Editing a minibinder against a DUF4258 domain-containing protein

A histidine, the only one in the target sequence, sat on a helix among lysines and arginines, next to strands bearing valines and an isoleucine. This was the binding site on a DUF4258 domain-containing protein from the DPANN group, and the binder was a helical miniprotein of 93 residues.

Target sequence: MRKRIKYSLHAEKRMIERGISEEQIKQILEGPDFVKSEGSKRRAEKAIDERKIRIVYIEEENYIKIVTVF

Starting binder: QYFSKEELEFYDELLERMDDLLKDLLERAERSEASESTIEAFLKEIEDFAEELIEEASKSDNPDFFDKVKNQAKSDMKYMRKDVKEEFAEKLQ

Predicted complex (target, then binder):
Amino acid sequence: MRKRIKYSLHAEKRMIERGISEEQIKQILEGPDFVKSEGSKRRAEKAIDERKIRIVYIEEENYIKIVTVF
Amino acid sequence: QYFSKEELEFYDELLERMDDLLKDLLERAERSEASESTIEAFLKEIEDFAEELIEEASKSDNPDFFDKVKNQAKSDMKYMRKDVKEEFAEKLQ
């Protein structure tokens, strides 16, 4: 069962600026090529359509908060 | 508009630093009391950081680069302030 996904306003802004969709974010979370923990935050990445997309997120008990996207 | 390698690297680092700050603030906000003084301290951290980035960029001899950094930092700060306020507002519900 996947946790609910919430997006910070900052992440939504970066998604628009970089042309990244919610579907792509879900693909990264479901099957990342790489996940790295940096302190209390996580960075996940995946190559989608020959574009490497990265996300920074915080995993909470009942949801995942997307902080930003690259 | 053409930017040097150093300017592009600074810009990429700027985005990462803003992203890292927001993540840190949201994690800390989760553990913090929703008081006026605490919220203002978080907002001040955002403002101080954006001012630091703008000051660093002001040392560039490329005014187009300085404008790009300034606009990005101000825009990011605006949304980050809203995100922090929303995080605390959710704690009160």

All structures here were computed, and every verdict on binding came from evaluating those models, with nothing measured.

In the starting model, binder helix 1 lay along the target's strands and reached the histidine, H10. Binder helix 3 lay against the target helix that carries L9, H10, K13 and R14. Each candidate was made from the best design so far, the incumbent, and compared with it.

The first candidate, D76G+Y79R, seemed in the prediction to bind far less strongly than the incumbent. On binder helix 3, D76 had packed on target H10 and formed salt bridges with K13 and R14, while Y79 had rested on target L9 and K13. The candidate had no reliable pose. Glycine removed a negative charge and arginine added a positive one beside a basic patch, so either edit could have been responsible.

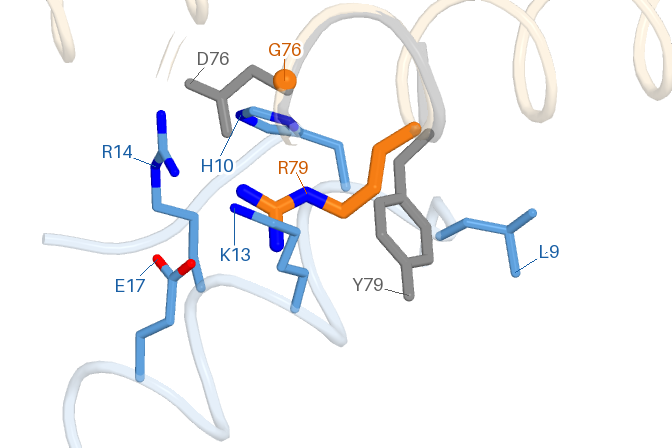
D76G+Y79R laid onto the earlier design's pose, with old side chains in gray, new ones in orange and target L9, H10, K13, R14 and E17 in blue. Dashes in these pictures mark polar contacts in a single prediction; the text follows the consensus of the predictions, so the two can differ.

L22Q+D83Q, when placed in the incumbent, shifted predicted binding very unfavorably. Binder L22, on helix 1, had packed against target H10 and V67. Binder D83, on helix 3, had touched target S8 and L9 and hydrogen bonded to the backbone of L9 and H10. The model could not place the candidate with confidence. Aspartate is well suited to capping backbone amides at the start of a helix, which a longer, neutral glutamine may do poorly, but the loss of the leucine was an equally possible cause.

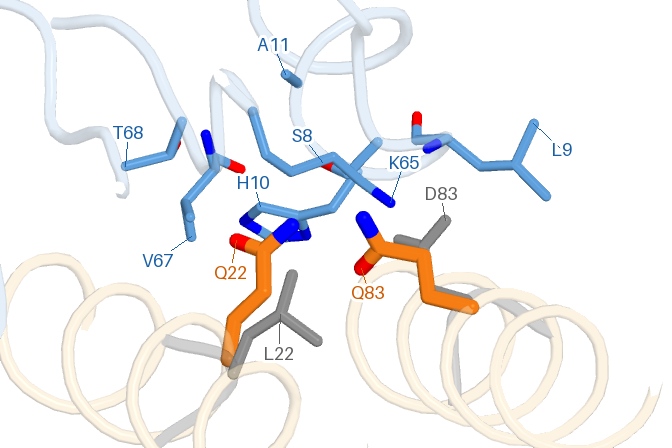
L22Q+D83Q overlaid on the earlier pose, near target S8, L9, H10, K65 and V67.

What D76Q did to modelled binding was weaken it greatly. No dependable pose remained once the binder's carboxylate beside target K13 and R14 became an amide. Glutamine is polar and favors helices, so the likely loss was the charge, which apparently mattered more than any repulsion from nearby target E17. The same loss could have sufficed in the glycine candidate.

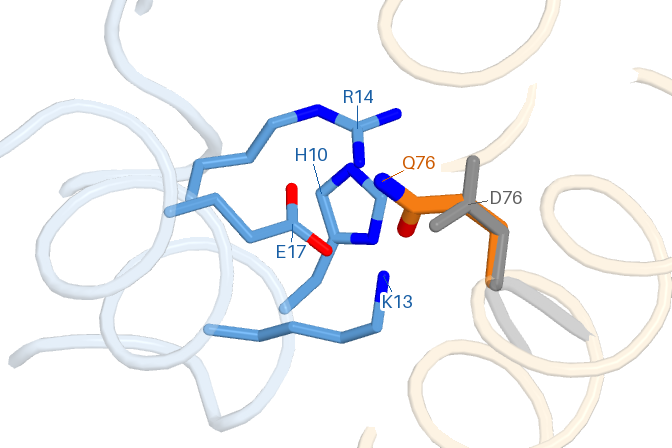
D76Q superposed on the earlier pose, with target H10, K13, R14 and E17.

The K23I candidate's predicted affinity for the target increased greatly. On binder helix 1, K23 had packed on target K41, V56, I58 and V67 and hydrogen bonded to the backbone of S40. Isoleucine kept the packing on K41, V56 and V67, giving up I58 and the hydrogen bond. A compact hydrocarbon probably suited the valines better, and it took away a positive charge next to target K41. K23I was carried forward into the new incumbent.

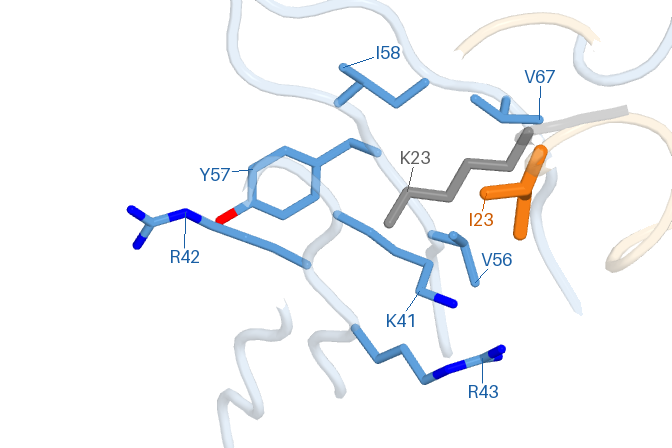
K23I with target K41, V56, I58 and V67.

It appeared from the model that D19N bound far less strongly than the incumbent. Binder D19, on helix 1, had hydrogen bonded to target H10 and T68 and formed a salt bridge with R14, tying the target's helix and strand together. With asparagine, the pose became uncertain. Since the two side chains are nearly the same size, the result pointed to a need for the negative charge or for a group that accepts hydrogen bonds on both sides.

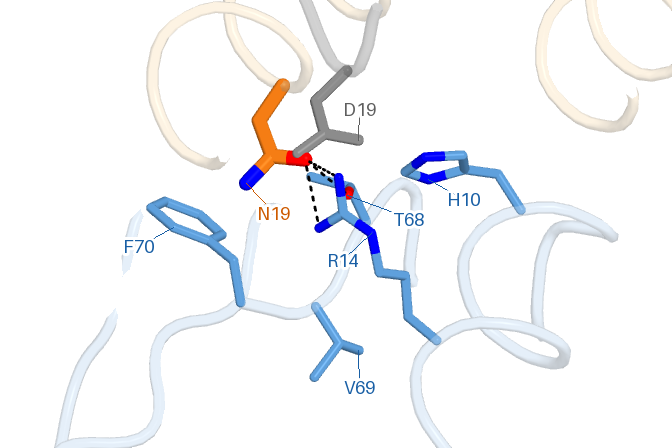
D19N beside target H10, R14, T68 and F70.

Placing L15K+I23E in the incumbent moved computed binding sharply in the unfavorable direction. Binder L15, on helix 1, had only grazed target R14 and R18, while I23 had sat on target K41, V56 and V67. No convincing complex was predicted. Lysine would have approached arginines and glutamate would have covered valines, both plausible penalties that this pairing could not separate.

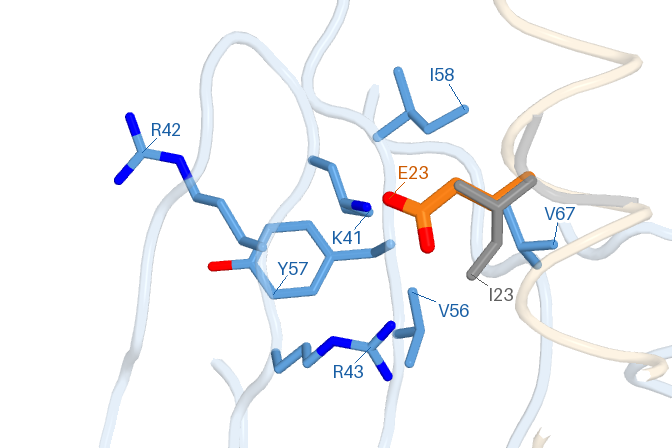
I23E laid onto the earlier pose, among target K41, R43, V56, I58 and V67.

The predicted effect of L22K was to weaken binding severely. The binder's leucine had lain against target H10 and V67, and the lysine candidate found no trustworthy pose. A long, charged side chain may have been hard to bury between the histidine ring and the valine. The earlier glutamine, also long and polar, was consistent with that reading.

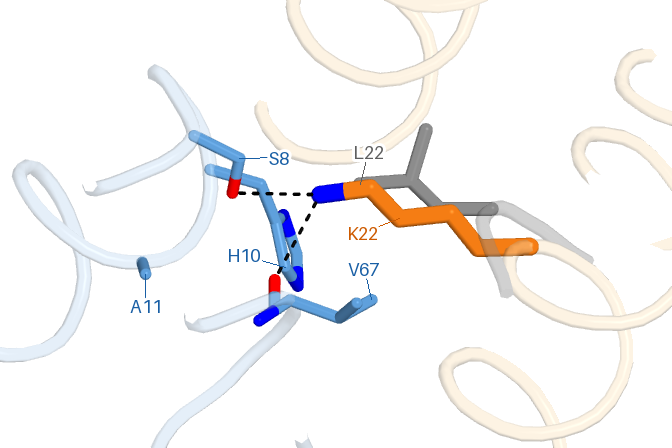
L22K next to target S8, H10, A11 and V67.

The I23R+E90D candidate's expected affinity fell steeply. Binder I23 had covered target V56 and V67 beside K41, and binder E90, on helix 3, had formed a salt bridge with target K6. The candidate's placement was unresolved. Arginine would have brought bulk and charge to the valines, while the shorter aspartate might not have reached K6. Neither edit was tested alone.

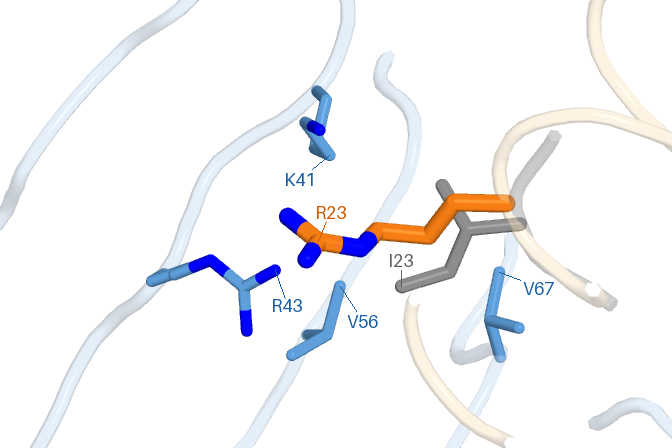
I23R overlaid on the earlier pose, with target K41, R43, V56 and V67.

L26E seemed, by prediction, to bind about as strongly as the incumbent. On binder helix 1, L26 had packed on target V67, whereas glutamate formed a salt bridge with target K65. Binder D19 also gained contact with target F70, and binder I23 with T68. The new interactions may have roughly repaid the lost hydrophobic contact. The incumbent kept its leucine.

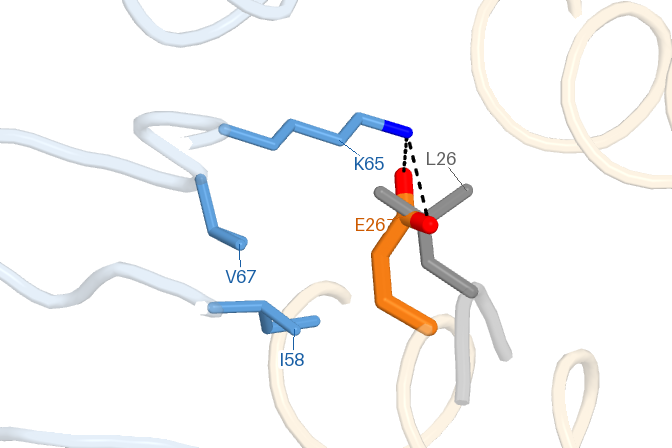
L26E with target I58, K65 and V67.

L26V+D83F, once in the incumbent, shifted modelled binding very unfavorably. The pose moved, and binder residue 26 left target V67 for K41. Binder F83 packed on target S8 and V67, without the aspartate's hydrogen bonds to the backbone of L9 and H10. Binder L22 lost target V67, S75 lost its hydrogen bond to K13, and D76 came off H10. New contacts from binder L15 to target R14 and R18, and from binder E16 to target R54, evidently did not compensate. Losing the backbone hydrogen bonds was a plausible cause, although the valine could have contributed.

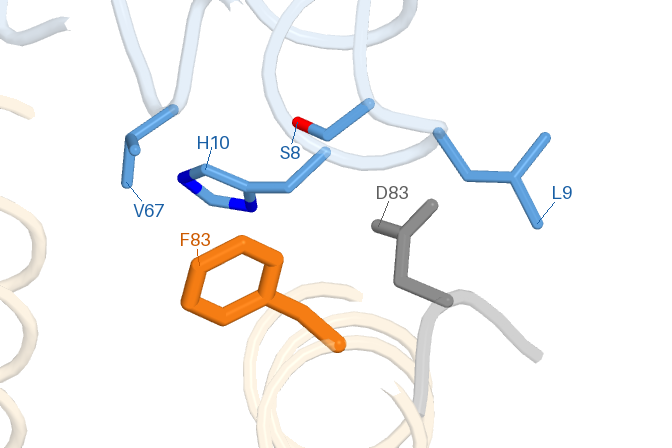
D83F near target S8, L9, H10 and V67.

What Y79D did to predicted binding was weaken it markedly. The binder's tyrosine had lain over target L9 and K13, and with aspartate there the model settled on no clear pose. Aspartate might have been expected to attract the lysine, but it probably offered too little surface to cover the leucine and the lysine's hydrocarbon stem. Being near a basic patch did not make every position suitable for an acid.

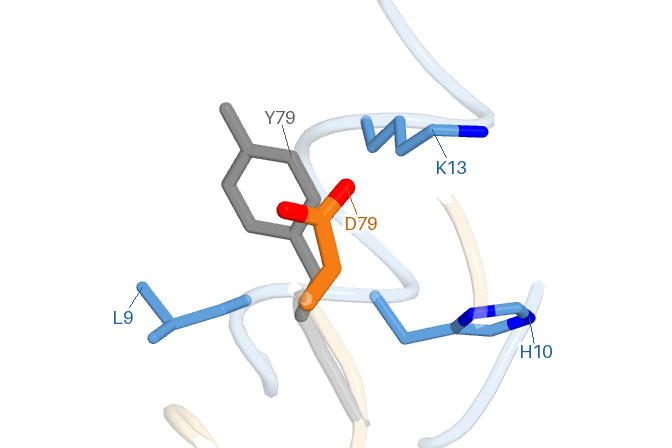
Y79D superposed on the earlier pose, with target L9, H10 and K13.

The D19F candidate's computed affinity dropped sharply. Phenylalanine could supply neither the binder aspartate's hydrogen bonds to target H10 and T68 nor its salt bridge with R14, and no reliable pose emerged. Together with the asparagine result, this suggested that the position needed the carboxylate itself.

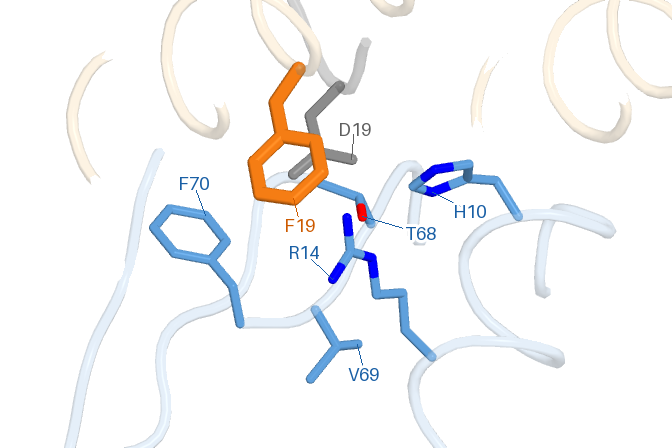
D19F beside target H10, R14, T68 and F70.

In the prediction, Y79H+M80L seemed to bind more strongly than the incumbent. On binder helix 3, histidine packed on target L9 and K13 as tyrosine had, and leucine took over methionine's contact with target H10. Binder D19 picked up target F70, while binder D76 stopped packing on H10. Keeping a flat ring at 79 and placing a less flexible hydrophobe at 80 may have improved the fit, but such similar contacts did not explain the gain or assign it to either edit. Both edits joined K23I in the incumbent.

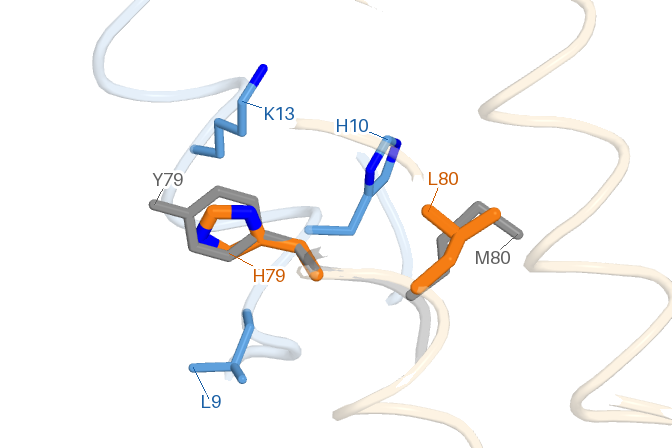
Y79H+M80L with target L9, H10 and K13.

L22A, when placed in the incumbent, shifted modelled binding favorably. Alanine kept the leucine's contact with target H10 but no longer reached V67. Binder I23 traded target K41 for T68, binder E30 came against target E60, and binder L15 left target R14. A small nonpolar side chain may have let helix 1 settle more comfortably on the strands, without the burial cost suspected for lysine and glutamine. L22A was carried forward.

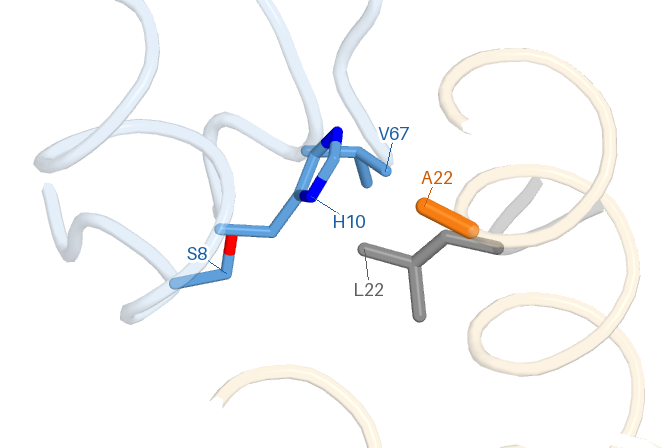
L22A next to target S8, H10 and V67.

What S75G did to expected binding was leave it about as it was. By this point binder S75, on helix 3, only brushed target K13, and glycine did the same. The hydroxyl apparently contributed little in this pose. The incumbent kept its serine.

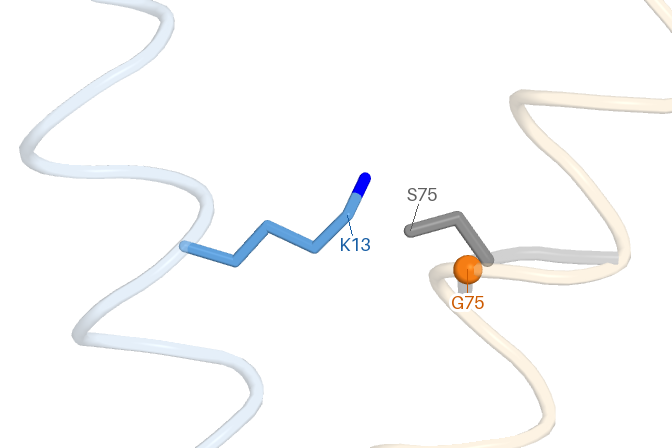
S75G beside target K13.

The I23H candidate's predicted affinity decreased greatly. Binder I23 had packed on target V56, V67 and T68, and with histidine the model could not place the binder confidently. A polar ring probably fitted the valines poorly, in keeping with the poorer showing of lysine and of the candidates carrying glutamate or arginine here. Isoleucine stayed.

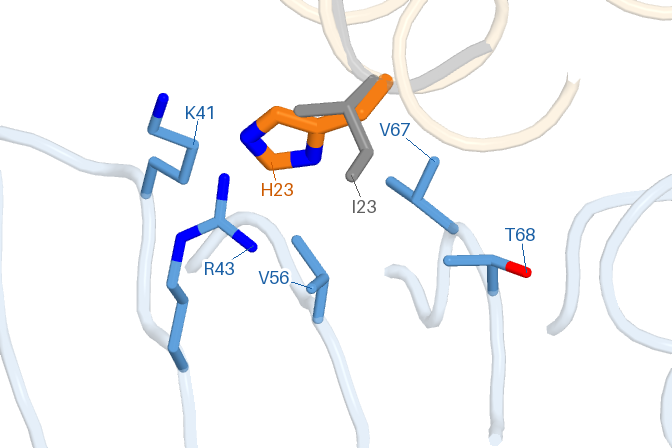
I23H laid onto the earlier pose, with target K41, R43, V56, V67 and T68.

The best design overall carried L22A+K23I+Y79H+M80L. It was predicted to bind far more strongly than the starting binder, with a confidently modelled interface.

Final binder: QYFSKEELEFYDELLERMDDLAIDLLERAERSEASESTIEAFLKEIEDFAEELIEEASKSDNPDFFDKVKNQAKSDMKHLRKDVKEEFAEKLQ

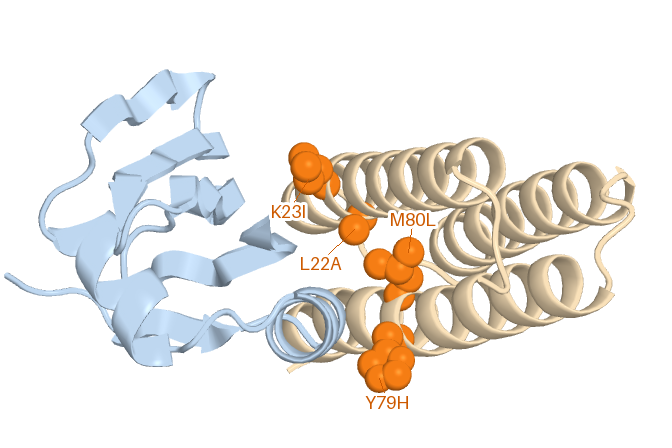
The final complex, with the target in pale blue, the binder in pale orange and the side chains that differ from the start as orange spheres.

The predictions favored a binder that surrounded target H10 with aspartates and modest nonpolar side chains. Binder D19 linked target H10, R14, R18 and T68, and binder D76 paired with target K13 and R14; even an amide was disfavored at either position. Binder D83 capped the backbone of target L9 and H10 and looked worth keeping, although it was never edited alone. On helix 1, the models preferred isoleucine at 23 over target V56 and V67, and alanine at 22 against H10. On helix 3, they favored a ring at 79 over target L9 and K13 with a hydrophobe at 80, histidine and leucine being the best pair tried. Binder position 26 accepted leucine or glutamate, and 75 serine or glycine. The predictions argued against removing the aspartates' charges, putting long polar side chains at 22, putting polar or charged ones at 23, and replacing the ring at 79 with a small acid.